Designing a nanobody against a bacterial ArsC family transcriptional regulator

The target is a bacterial ArsC family transcriptional regulator, with this sequence: MKLYHYPKCSTCKQAIKFLRERGADAQLINIVEQTPSAQELEQMLAIYNGNIKKLFNTSGIQYRELAIKDRLPALSTQQAIELLVNNGMLIKRPFLLLGGNSQVKGAVGFKPEEWSELLV

The starting nanobody, numbered sequentially along its chain, is: QVQLQESGGGLVQAGGSLRLSCAASGYSLGDKYAGWYRQAPGKEREFVAAIERYDRTSYADSVKGRFTISRDNAKNTVYLQMNSLKPEDTAVYYCAAPFEGLRFTLYWGQGTQVTVSS

Every structure and outcome we discuss is a computed prediction about the interface, and none is measured.

We begin with L106F, in the binder's CDR3, and it ranks far worse than the starting design, our reference. L106 rests against Q43, A46 and I47 on a target helix, while its backbone hydrogen-bonds to the target's strand at V104. With phenylalanine, no reliable pose emerges. We can only infer that a rigid ring suits this spot less well than leucine.

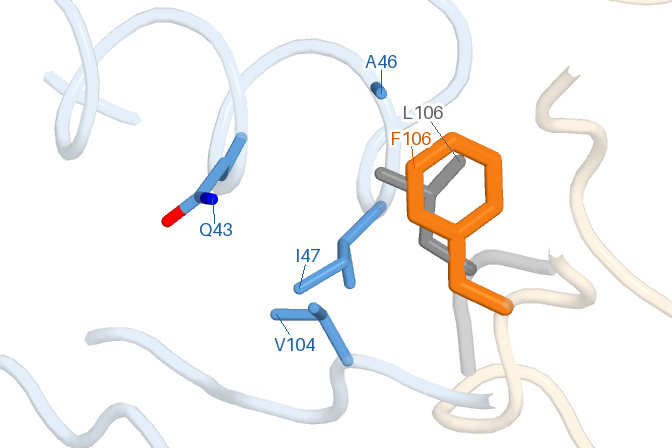
L106F near target Q43, A46, I47 and V104, with the old side chain gray, the new one orange and target residues blue. Dashes in these pictures mark polar contacts in a single prediction; the discussion ignores those that don't recur across predictions.

Next come L29I and K32G, both in CDR1, and the modelled interface improves. Binder position 29 makes no lasting target contact with either side chain. K32 only grazes the target's N49, and glycine gives up even that. The contacts don't explain the gain, and we cannot divide the credit. Both mutations enter the reference.

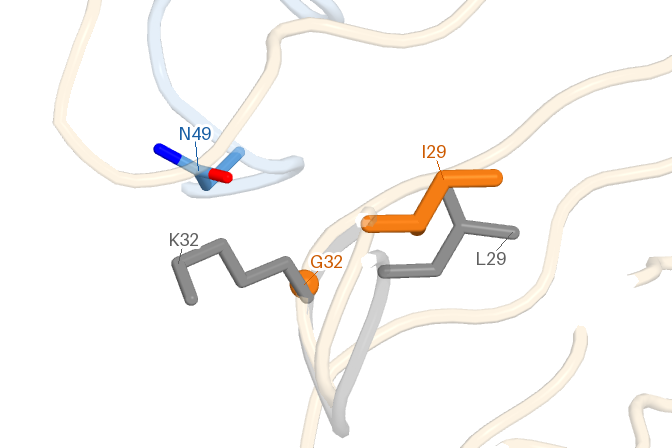
K32G and L29I, with target N49.

G32Q with T105W is predicted to be strongly deleterious. The new glutamine reaches the target's N49, and in CDR3 the tryptophan lies against target Q103 and K105, just as threonine did. Other contacts appear, but the binder's Y33 loses target G50. Perhaps the added bulk shifts the fit, though either mutation could be responsible.

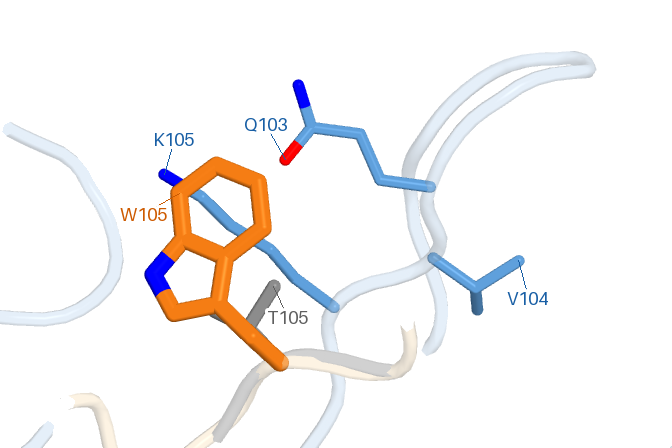
T105W beside target Q103, V104 and K105.

S58N, in CDR2, is predicted to be neutral. Serine hardly reaches the target's T77, whereas the longer asparagine sits against it and forms a hydrogen bond. An extra hydrogen bond, then, need not mean a better design. The reference keeps serine.

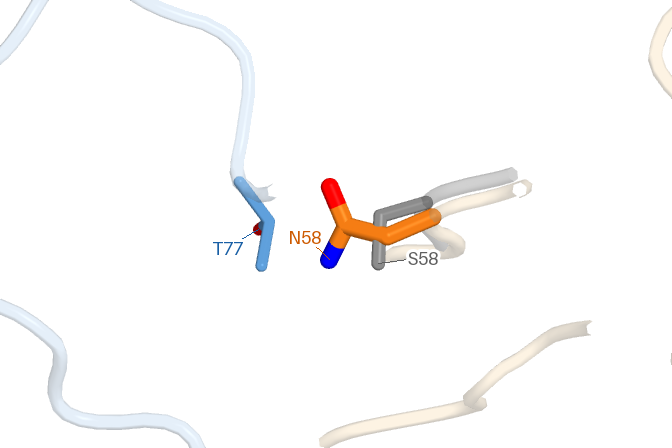
S58N next to target T77.

With Y33L, the modelled interface deteriorates sharply. This CDR1 tyrosine covers target A46, N49 and G50, where a helix gives way to a loop. Leucine keeps A46 and N49, and adds a backbone hydrogen bond to N49, but loses G50. Even a new salt bridge from binder R103 to target E114 fails to compensate. Tyrosine's flat ring probably covers this surface better.

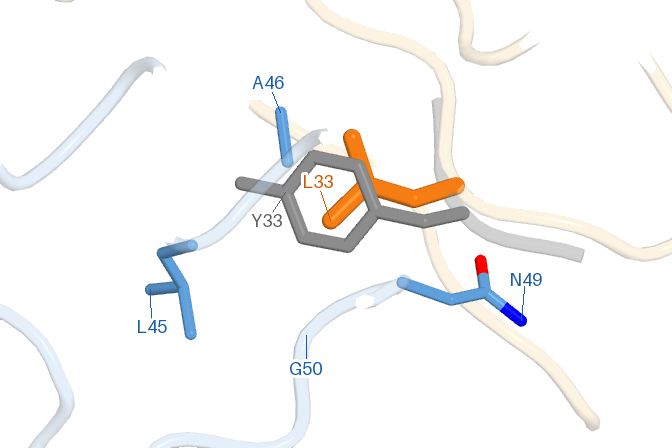
Y33L among target L45, A46, N49 and G50.

The CDR3 pair R103S and F104Y ranks worse. Serine gives up arginine's salt bridge to the target's E117. F104 lies against target A107, E114 and L118, with a backbone bond to G106. Tyrosine keeps that bond and hydrogen-bonds to E114, but trades A107 and L118 for target I47 and Y48, while binder L106 loses I47. The altered packing may be the cost, but the mutations aren't separated here.

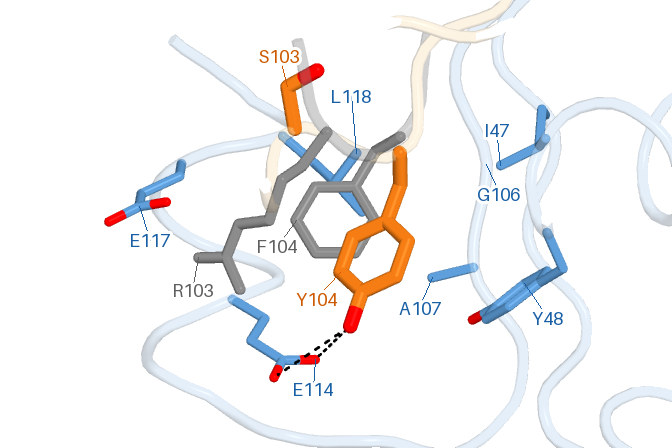
F104Y and R103S, with target residues including I47, Y48, E114, E117 and L118.

Y33W together with F104W ranks far worse. The model cannot place this candidate with confidence, so we have no new contacts to read. Both original rings sit directly against the target, and enlarging either might disturb the fit.

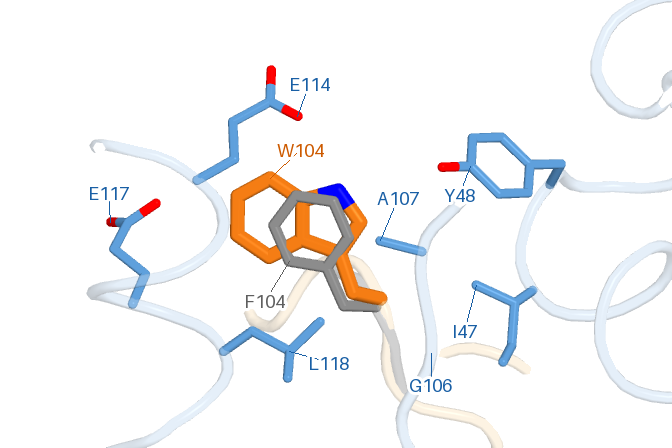
F104W, with target residues including I47, G106, E114 and L118.

S58T plus L106S is predicted to be deleterious. Threonine, like serine, only brushes the target's T77. At binder position 106, serine keeps the backbone bond to target V104 and still touches A46 and I47, but loses Q43, and the framework contacts rearrange. A small polar side chain plausibly fills leucine's space poorly, although this candidate doesn't isolate that effect.

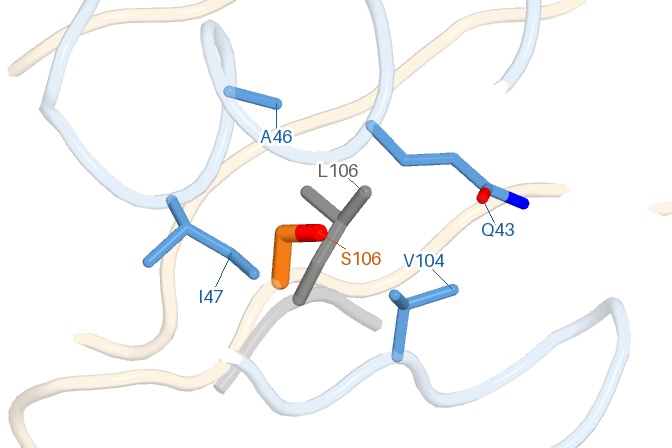
L106S facing target Q43, A46, I47 and V104.

Now R103P, on its own, is predicted to be beneficial. The salt bridge to the target's E117 disappears, and proline scarcely touches that residue. The neighbouring binder F104 picks up E117 while letting go of A107, and binder Y33 gains a backbone bond to target N49. Proline restricts the backbone, so it may hold CDR3 in a useful shape. The salt bridge is evidently dispensable, and P103 joins the reference.

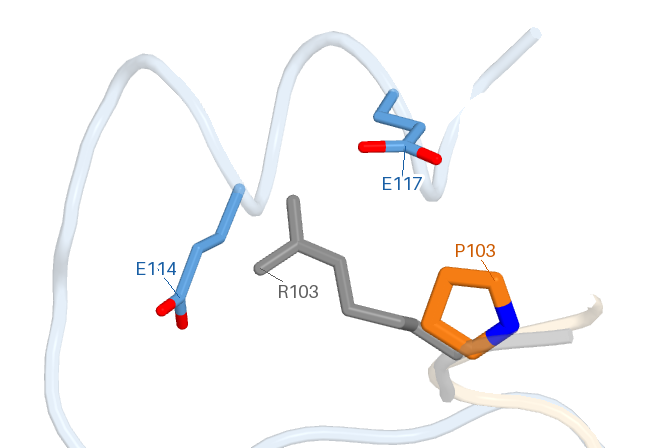
R103P near target E114 and E117.

When we combine S28T in CDR1 with F99V in CDR3, the modelled interface deteriorates. Neither position holds a target contact before or after. Yet binder Y33 loses its backbone bond to target N49, and binder F104 loses target E117. Any effect is presumably indirect, perhaps through the shape of the loops.

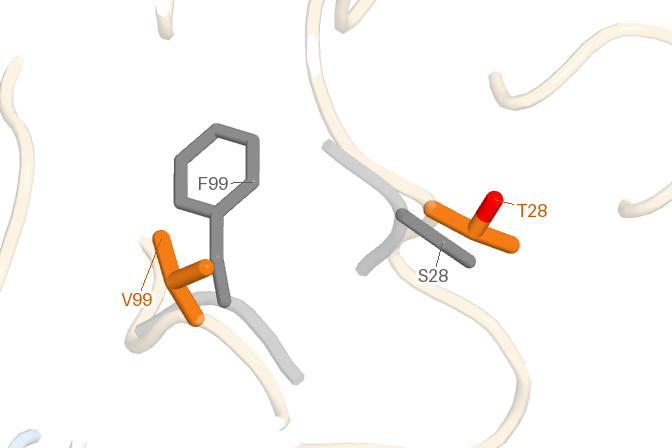
S28T and F99V, with no target residue close enough to draw.

S58N returns with P98K, and this candidate ranks better. Asparagine again hydrogen-bonds to the target's T77. In CDR3, proline touches target A46, whereas lysine reaches both A46 and I47, probably using the hydrocarbon part of its long side chain. Binder Y33 loses its backbone bond to N49. The earlier neutral result for S58N points toward lysine, but that came from a different reference, so the credit remains uncertain. We carry both forward.

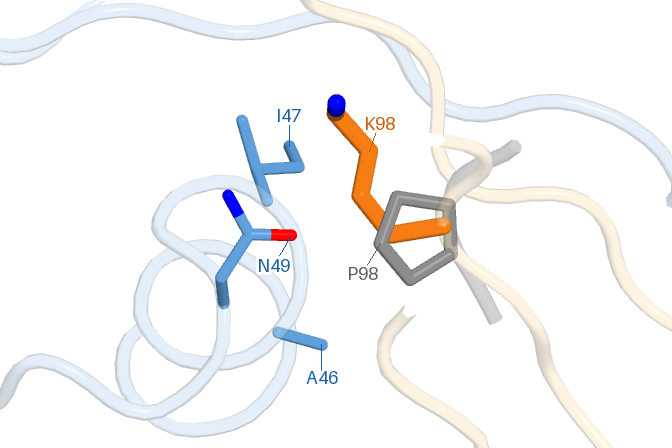
P98K beside target A46, I47 and N49.

Y33W with F104Y is predicted to be highly deleterious. Tyrosine at 104 keeps phenylalanine's contacts with target G106, E114, E117 and L118. Tryptophan at 33, like leucine before it, bonds through the backbone to target N49 but loses G50. Binder L106 also loses target I47, and framework contacts with target Q39 and Q78 drop away. This fits a preference for tyrosine at 33, without establishing it.

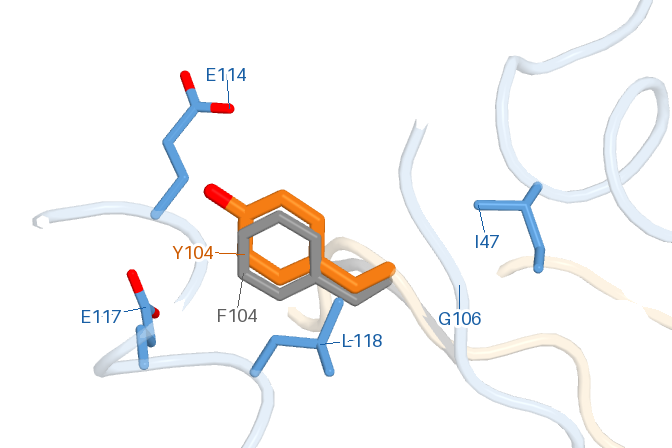
F104Y, with target I47, G106, E114, E117 and L118.

For R56Y with L106F, the modelled interface deteriorates greatly. In CDR2, arginine's faint contact with target G50 vanishes. F106 does find a pose this time, keeping leucine's contacts and adding packing against target V104. But the binder's E44 and R45 lose target Q39, and its W108 loses a hydrogen bond to Q43. The ring may be nudging the framework away, consistent with L106F faring badly alone.

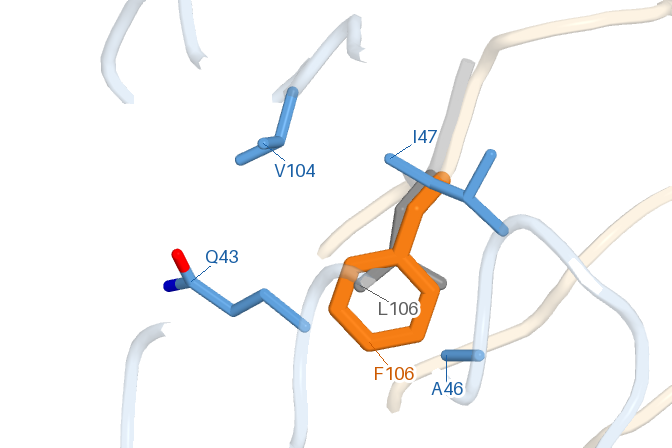
L106F against target Q43, A46, I47 and V104.

R56T paired with F104L ranks worse. Threonine makes no lasting target contact. Leucine keeps the backbone bond to target G106 and touches E114 and L118, but exchanges E117 for I47 and Y48. Meanwhile binder L106 loses target I47, suggesting that the two leucines compete for it.

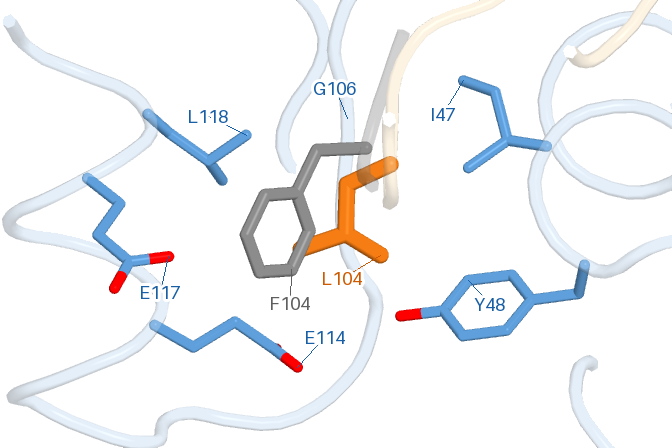
F104L, with target residues including I47, Y48, E114 and L118.

F104L alone is also predicted to be deleterious. We see the same shift toward target I47 and Y48, and the same loss at binder L106. So this mutation is enough to lower the ranking without R56T. Hydrophobicity alone seems insufficient here, and phenylalanine's shape probably matters.

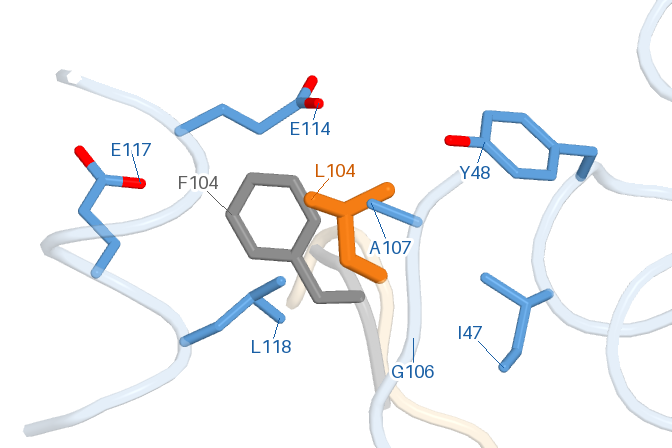
F104L among target I47, Y48, G106, A107, E114, E117 and L118.

F104K ranks far worse, and yields no dependable pose. Lysine might seem a natural partner for the target's E114 and E117. But phenylalanine packs against those residues and the hydrophobic L118, and a flexible, charged chain is probably a poor substitute for its ring.

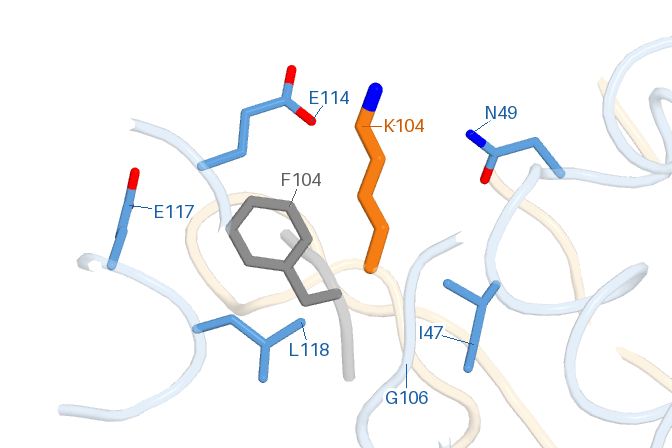
F104K laid onto the earlier design's pose, near target I47, G106, E114, E117 and L118.

The best design therefore carries L29I, K32G, S58N, P98K and R103P. It ranks far better than the start, with a confidently predicted interface, and its sequence is: QVQLQESGGGLVQAGGSLRLSCAASGYSIGDGYAGWYRQAPGKEREFVAAIERYDRTNYADSVKGRFTISRDNAKNTVYLQMNSLKPEDTAVYYCAAKFEGLPFTLYWGQGTQVTVSS

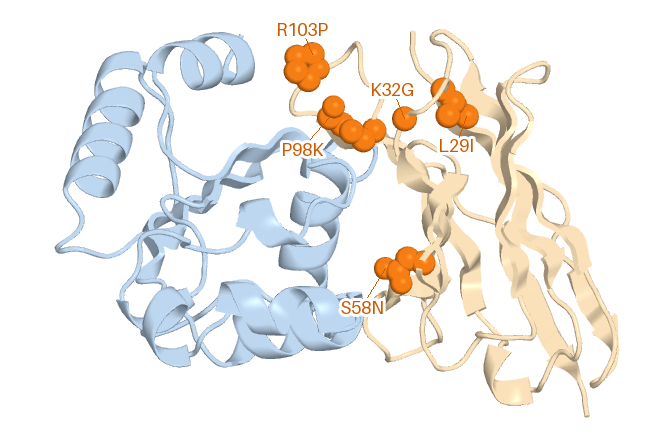
The whole final complex, with the target pale blue, the binder pale orange and side chains that differ from the start as orange spheres.

So what does this target want from a binder? The predictions favor a CDR3 that runs along its strand, with binder F104, L106 and the following framework residue W108 pairing backbone to backbone with target G106, V104 and S102. They favor phenylalanine at 104 against the helix bearing E114, E117 and L118, leucine at 106 against Q43, A46 and I47, and tyrosine at 33 across A46, N49 and G50. Every candidate that replaces one of those three ranks worse.

Around that core, binder T105 and Y107 lie on target Q103, and the framework meets target Q39 and Q78. The predictions prefer proline to the salt-bridging arginine at binder position 103. They also favor two pairs: I29 with G32, and K98 on the target helix with N58 bonded to target T77. They discourage a ring at 106, leucine or lysine at 104, and leucine at 33, and less certainly tryptophan at 33, 104 or 105. Above all, they argue against giving up well-fitted packing for an extra hydrogen bond or a hoped-for charge pair.